# Designing a nanobody against a Clostridium metallophosphoesterase family protein

Target, possibly one domain of the full protein: MRIAVVDSLKRENNSPNMKGLAQIASGMESDVCIFGHYHLFMDEEVNGKRFICPSSAGMPFNGDPRAQYIILDIFEGNITTSRQYVEYDRLKLVEDFEKNGYFQKNRNWSMNMVTTILTAHNYIDTQNLRK

Starting nanobody, numbered sequentially along the chain: QVQLVESGGGLAKPGGSLRLSCVATGTDIRFFLLGWYRQAPGKDRELVAEIFIFGTANYADSVKGRFTISRDDAKNAVYLQMSDLKSEDTAVYYCNIMSIGGPLRGGPLGDYWGQGTRVTVSS

Structure prediction before any mutation:
Amino acid sequence: MRIAVVDSLKRENNSPNMKGLAQIASGMESDVCIFGHYHLFMDEEVNGKRFICPSSAGMPFNGDPRAQYIILDIFEGNITTSRQYVEYDRLKLVEDFEKNGYFQKNRNWSMNMVTTILTAHNYIDTQNLRK
Amino acid sequence: QVQLVESGGGLAKPGGSLRLSCVATGTDIRFFLLGWYRQAPGKDRELVAEIFIFGTANYADSVKGRFTISRDDAKNAVYLQMSDLKSEDTAVYYCNIMSIGGPLRGGPLGDYWGQGTRVTVSS
């Protein structure tokens, strides 16, 4: 069993789109692809290839703002994924943004990032939270 | 239901001072970004001052050194101390509060505005 770990699938094709995954699977030498940048959990099999995303530790998009990761148990060619959720001090994160001057240097970017982290809803691409 | 009530506006002479107050009901402002905006006749609404959750303040260049924003989370209030007033400060001043995540447990954004308090600076 060969496992590839990659930074991301292409963002435009990063939605749960079986056609896009099938295209990636057709060119894939590995049996399993673990990928990031999606900010949501995935564990899907397409054409005998397995695609796993562990969600995100600091910026999940599923409405649950806890730090999210997975535990992989690998035994005799089998992979079991187990989702994990951990509380952390998000108020300290906001304090660090404020103390390091991010809101003053780039207010809109800072608002988008902090709002996304605190709500677990994707505001990163929002043009302006307040007009 | 969230309501913001501004007070403290009125007539001032150039060089004078006013203190604006905004009291919120229906929500706890502790985890809100708080701000004062103003709108002069025929102009767009503009940011005057804002104060973040941990007390860091940001000011429009036109009011730096003359205005001070503060928050009193125990009284559910935000204030604007205006000093060295000028005729160009004449406007309706609006209190704004914006929820950032919450109360930090996840939830939709809230953006609330007061009805405004008029400030007139004339000799």

Every structure and effect on binding here is a computed estimate, and none has been measured.

## Round 1: F54R and L109S

Adding F54R and L109S to the binder should make binding weaker. In the incumbent, the starting design, F54 in CDR2 lies against the target's helical L91, V94, E95 and E98, while L109 in CDR3 rests on target Y123. The variant has no reliable pose. Both swaps replace a hydrophobic contact residue with a polar one, so either could be responsible.

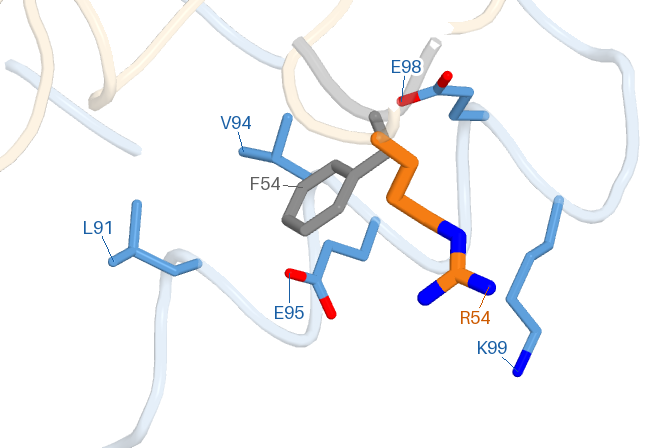
F54R beside target L91, V94, E95, E98 and K99, with the old side chain gray, the new one orange and target residues blue. The close-ups each come from a single predicted structure, whose polar contacts are dashed; the text counts only contacts that most of the models share.

## Round 2: L104I

With L104I, the binder is expected to bind about as tightly. L104 in CDR3 only grazes target L118, and isoleucine makes no lasting contact, so there seems little to lose. Binder Y37 picks up a contact with target R130, but the incumbent stays.

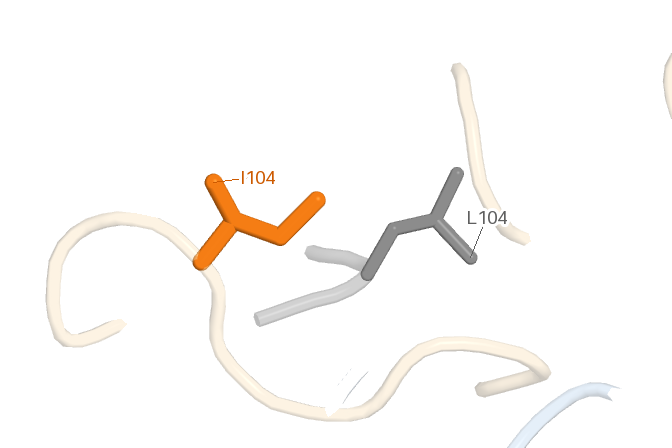
L104I, with the old binder laid onto the new pose and no target residue near enough to draw.

## Round 3: G106I

For G106I, the prediction is that binding is essentially flat. Neither glycine nor isoleucine at this CDR3 position holds a contact with the target, so the added hydrophobic surface apparently goes unused. The swap is not kept.

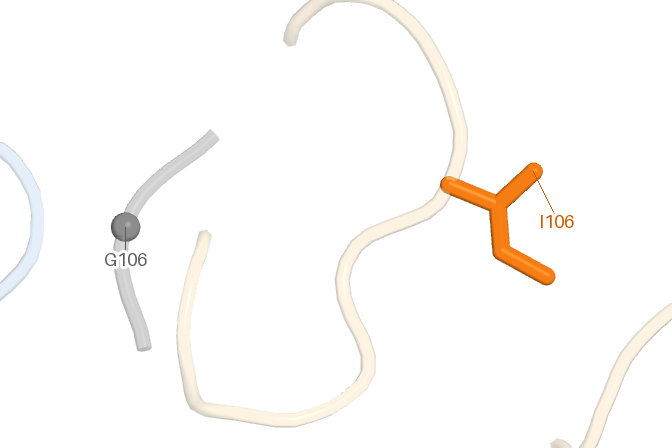
G106I, with the old binder laid onto the new pose and no target residue near enough to draw.

## Round 4: E50D and T56N

Adding E50D and T56N should weaken binding. In CDR2, E50 forms a salt bridge with target R107, and T56 sits against target E98, hydrogen bonding to it through backbone and side chain. The variant cannot be placed with confidence. Aspartate keeps the charge but may fall short of the arginine, and asparagine may not reproduce threonine's geometry. Both swaps are dropped.

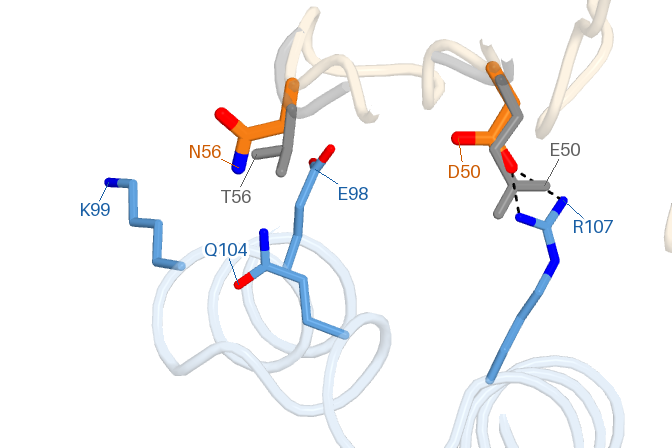
E50D and T56N with target E98, K99, Q104 and R107.

## Round 5: F54N

With F54N, the binder is expected to bind less tightly. This swap alone leaves the complex without a dependable pose, so the incumbent stays. The phenyl ring probably matters because it covers target L91, V94 and the aliphatic parts of E95 and E98, a surface that a small polar amide would fit poorly.

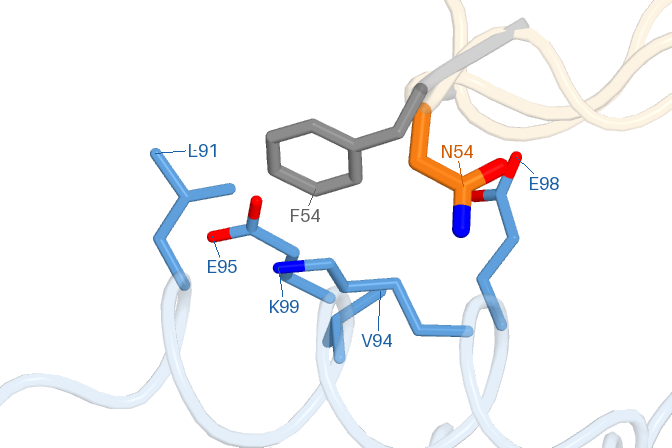
F54N laid onto the earlier design's pose, with target L91, V94, E95, E98 and K99.

## Round 6: I53M and F54N

The prediction for I53M with F54N is that binding is down. Binder I53 hydrogen bonds to target E98 through its backbone, which methionine could also do, but again no convincing pose emerges. F54N does this by itself, so all we learn of I53M is that it offers no rescue.

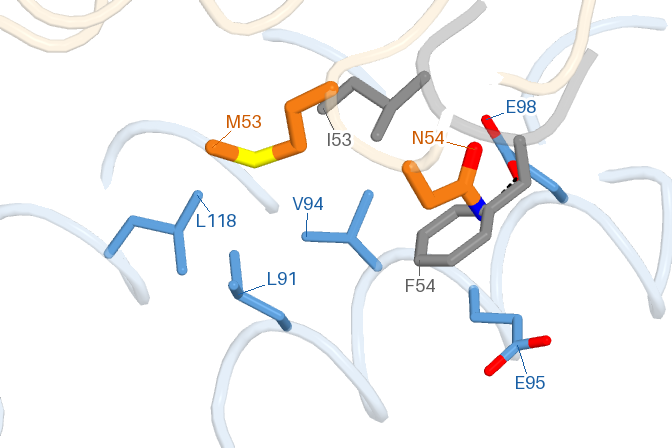
I53M and F54N with target L91, V94, E95, E98 and L118.

## Round 7: F52Y and R105S

Adding F52Y and R105S should make binding tighter. In CDR2, tyrosine keeps phenylalanine's contacts with target E98 and F103 and also reaches Q104, a polar neighbor that may suit its hydroxyl. Binder L33 now meets target F103 too. Position 105 in CDR3 has no persistent contact as either arginine or serine, though the swap removes a positive charge. The credit cannot be divided, and both swaps enter the new incumbent.

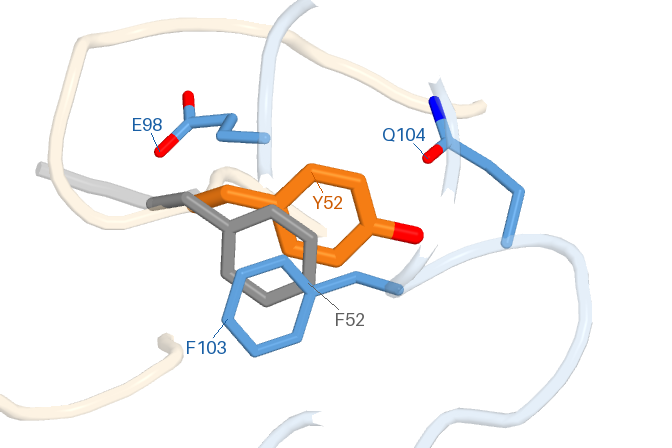
F52Y with target E98, F103 and Q104.

## Round 8: Y52L and S99W

With Y52L and S99W, the binder is expected to bind less tightly. Leucine still touches target E98 and F103 but loses Q104. In CDR3, S99 brushes target M111, whereas tryptophan finds no stable partner.

The binder repositions: its L33 leaves target F103 and R107, its I100 trades target M111 for L118, and its L109 gains target T115. Losing the ring at 52 or adding bulk at 99 could explain the result. Neither swap is kept.

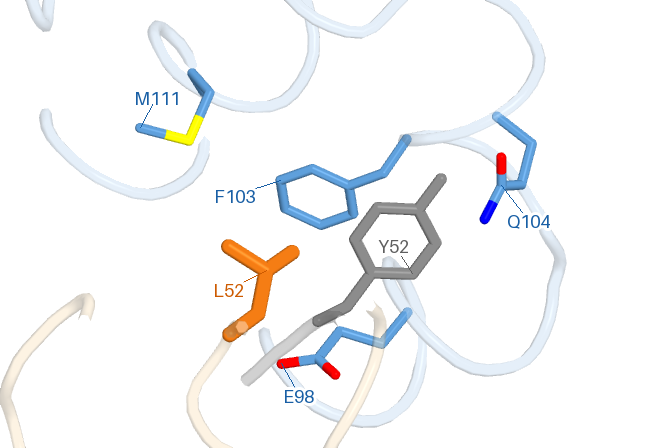
Y52L with target E98, F103, Q104 and M111.

## Round 9: M98E, L104P and D111N

For the CDR3 swaps M98E, L104P and D111N, predicted binding is up. Binder M98 lies against target M111. Glutamate keeps that contact, meets target R130 and forms salt bridges with both R107 and R130, so an acid appears well suited to this spot. P104 exchanges leucine's contact with target L118 for a backbone hydrogen bond to target H121. Binder position 111 has no firm contact before or after.

The binder settles differently, gaining backbone hydrogen bonds from S99 to target R130 and from G106 and G107 to target Y123. Binder L33 lets go of target F103 and R107, and Y52 of target Q104. No single swap can be credited, and all three pass into the new incumbent.

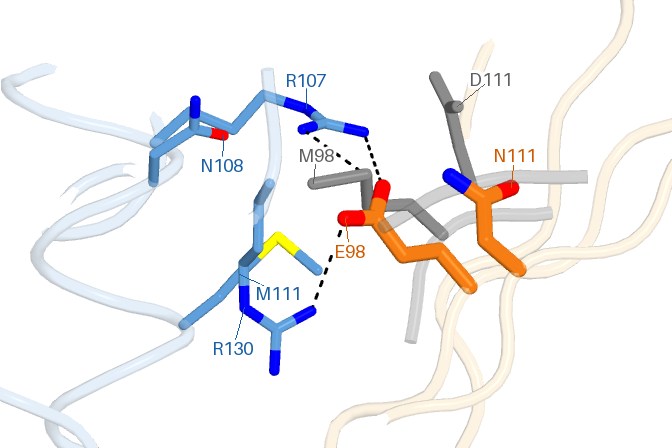
M98E and D111N with target R107, N108, M111 and R130.

## Round 10: I100V

Adding I100V should make little difference to binding. Like isoleucine, valine at this CDR3 position nestles against target M111 and V114 and hydrogen bonds through its backbone to T115. A slightly smaller branched hydrophobe seems sufficient. Binder L33 regains target F103 and L109 makes a backbone hydrogen bond with target L129, but the incumbent keeps I100.

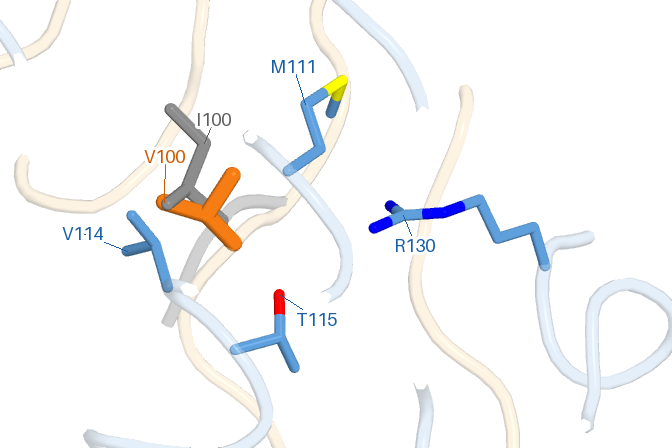
I100V with target M111, V114, T115 and R130.

## Round 11: F31L

With F31L, the binder is expected to bind more tightly. F31 in CDR1 rests on target L91, while leucine only skims it. The contacts do not explain this gain. F31L joins the incumbent.

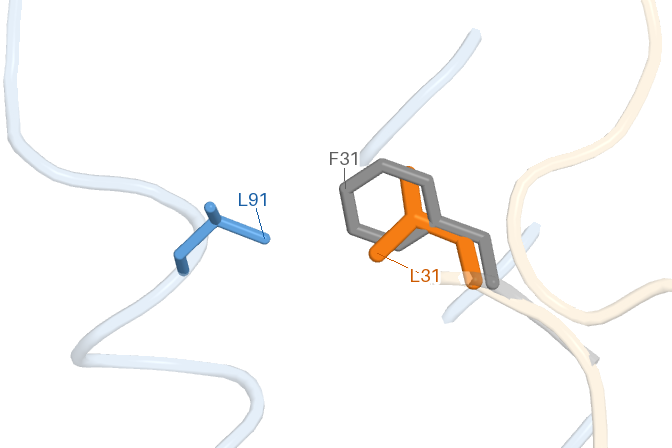
F31L with target L91.

## Round 12: L33I, I53L and G106P

The prediction for L33I, I53L and G106P is that binding is down. In CDR1, I33 keeps leucine's contact with target M111 and adds F103. L53 preserves the backbone hydrogen bond to target E98, and binder I100 gains target L118. P106 leans on target H121 but loses glycine's backbone hydrogen bond to Y123.

That lost bond is a plausible cause, since proline restricts the backbone and has no amide hydrogen, but the swaps are not tested separately. The incumbent stays.

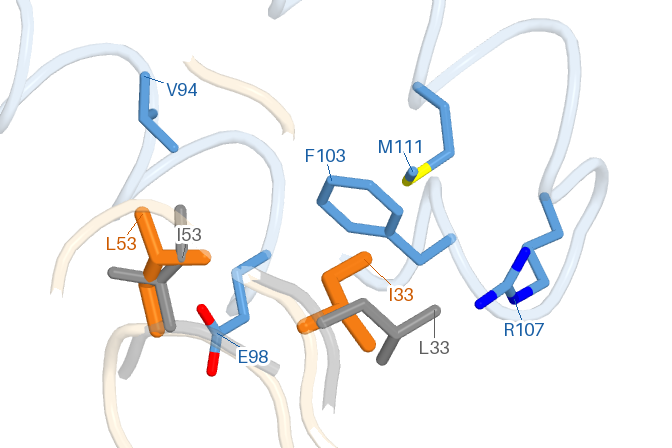
L33I and I53L with target V94, E98, F103, R107 and M111.

## Round 13: L33I and I100S

Adding L33I and I100S should make binding much weaker. I33 touches target F103, R107 and M111, and binder L31 sits more firmly on target L91. Serine keeps the backbone hydrogen bond to target T115 but gives up isoleucine's hold on M111 and V114. The bonds from binder P104, G106 and G107 to target H121 and Y123 also disappear.

Since valine is tolerated at 100, a hydrophobic side chain there may anchor CDR3, although L33I could share the blame. Both swaps are dropped.

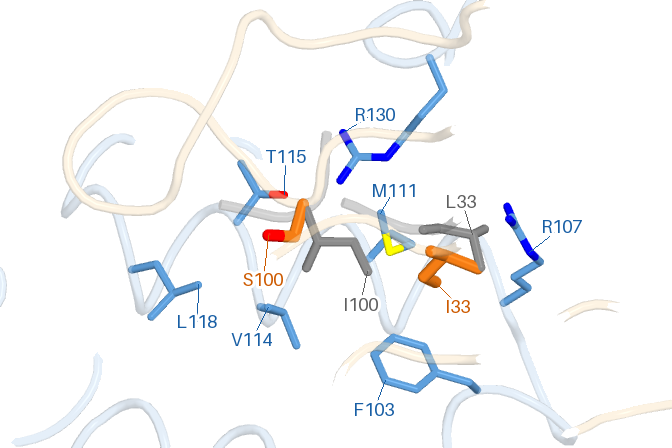
I100S and L33I with target F103, R107, M111, V114, T115, L118 and R130.

## Round 14: G101L

With G101L, the binder is expected to bind far less tightly. G101 in CDR3 lightly touches target T115, L118 and T119, and leucine manages only glancing contact with the last two. Binder G106 loses its hydrogen bond to target Y123. Gains by binder L33, Y52 and I100, at target F103, Q104 and L118 respectively, do not compensate. The loop may need glycine's small size or flexibility here, and G101 stays.

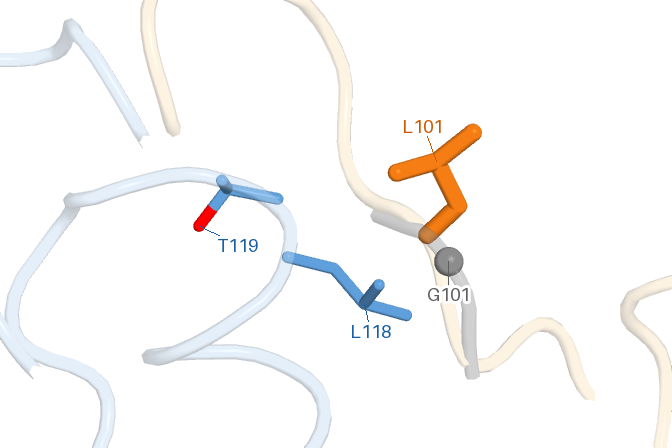
G101L with target L118 and T119.

## Round 15: G107N

For G107N, predicted binding is down. Glycine's backbone hydrogen bond to target Y123 is lost, and asparagine makes no lasting contact. Binder G106 and L109 also release Y123, and P104 releases target H121. Meanwhile, binder N96 gains target K131 and I100 gains target L118. A side chain at 107 probably disturbs the shape that lets CDR3 follow this target loop. The incumbent stays.

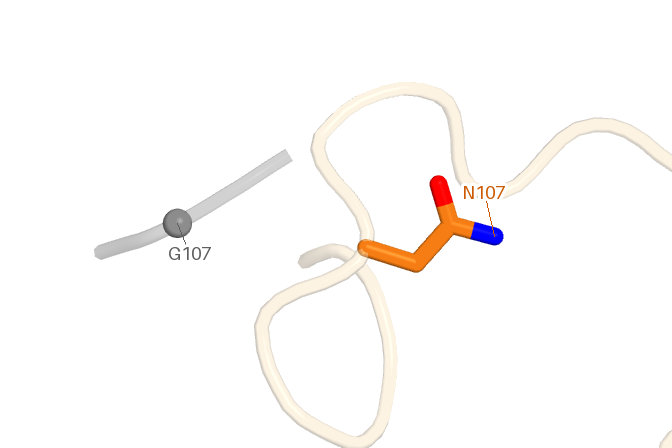
G107N, with the old binder laid onto the new pose and no target residue near enough to draw.

## Round 16: Y52V and S105H

Adding Y52V and S105H should weaken binding greatly. In the incumbent, Y52 lies against target E98 and F103, while S105 just reaches target H121. The variant has no trustworthy pose and is dropped. Valine may be too short to replace the ring, which would fit round 8, but neither round changes position 52 alone.

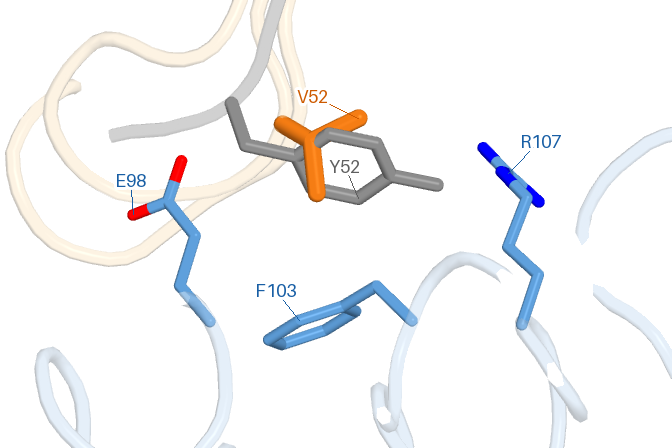
Y52V with target E98, F103 and R107.

## Round 17: F54H, S99Y and N111W

With F54H, S99Y and N111W, the binder is expected to bind much less tightly. These swaps alter the ring covering target L91 and V94, the serine whose backbone bonds to target R130, and an asparagine that grazes target K131. The resulting pose is too uncertain to read. Histidine may be too polar for position 54, but either bulky CDR3 swap could also contribute. None is kept.

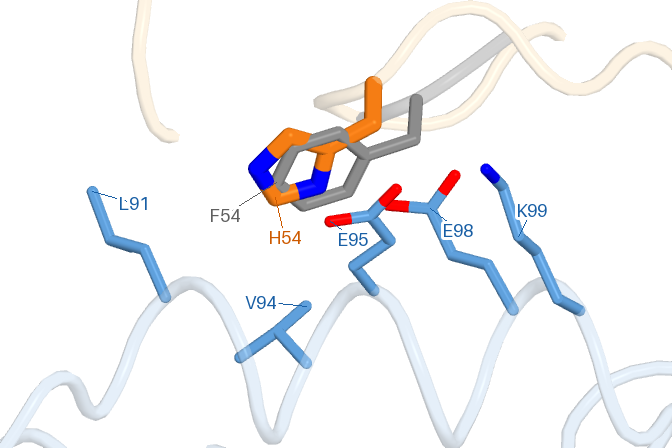
F54H with target L91, V94, E95, E98 and K99.

## Round 18: S99Y

The prediction for S99Y is that binding is sharply down. Tyrosine loses the backbone hydrogen bond to target R130 and only brushes R130 and M111, while binder L109 comes off target Y123. Binder L33, Y52 and N96 gain target F103, Q104 and K131 respectively, without making up the loss. As may be true of tryptophan in round 8, a large ring seems to disturb how CDR3 sits. The incumbent keeps S99.

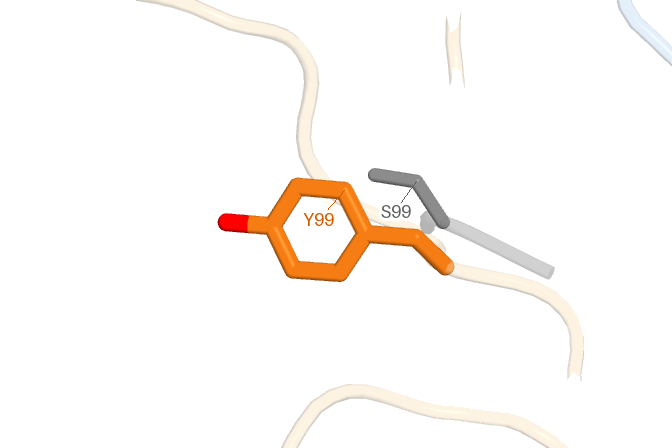
S99Y, with no target residue near enough to draw.

## The final design

The best design is the incumbent from round 11, carrying F31L, F52Y, M98E, L104P, R105S and D111N. Its interface is modelled with confidence, and it is predicted to bind far more tightly than the starting nanobody.

Final sequence: QVQLVESGGGLAKPGGSLRLSCVATGTDIRLFLLGWYRQAPGKDRELVAEIYIFGTANYADSVKGRFTISRDDAKNAVYLQMSDLKSEDTAVYYCNIESIGGPPSGGPLGNYWGQGTRVTVSS

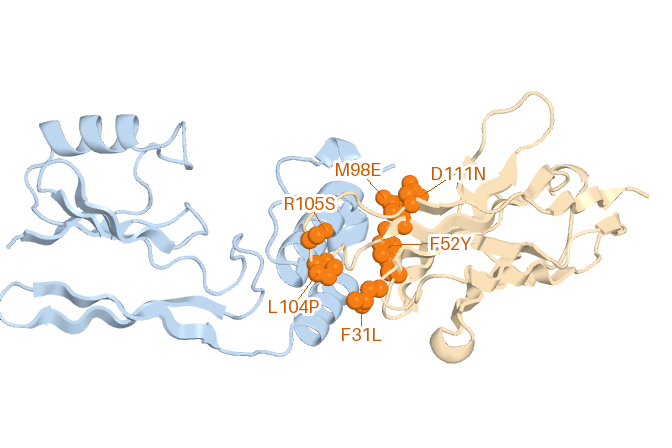
The whole final complex, with the target pale blue, the binder pale orange and side chains that differ from the start as orange spheres.

## What this target wants from a binder

In CDR2, the predictions favor phenylalanine at 54 over the target's L91 and V94, and an aromatic residue at 52 against target F103. Target E98 is held by the backbones of binder residues 53 to 56 and by the T56 side chain. The target's arginines appear to suit glutamates, with binder E50 pairing with R107 and binder E98 with both R107 and R130.

In CDR3, they favor isoleucine or valine at 100 against target M111 and V114, with CDR1's L33 also meeting M111. The rest of the loop relies largely on its backbone: S99 bonds to target R130, P104 to H121, and G106 and G107 to Y123, which also supports binder L109. Nearby in the fold, CDR1 does better with leucine than phenylalanine at 31, for reasons the contacts leave open.

The predictions most clearly disfavor asparagine at 54, tyrosine at 99, leucine at 101 and asparagine at 107. Other polar residues at 54, nonaromatic residues at 52, serine at 100 and proline at 106 also look unfavorable, though these appear only alongside other swaps.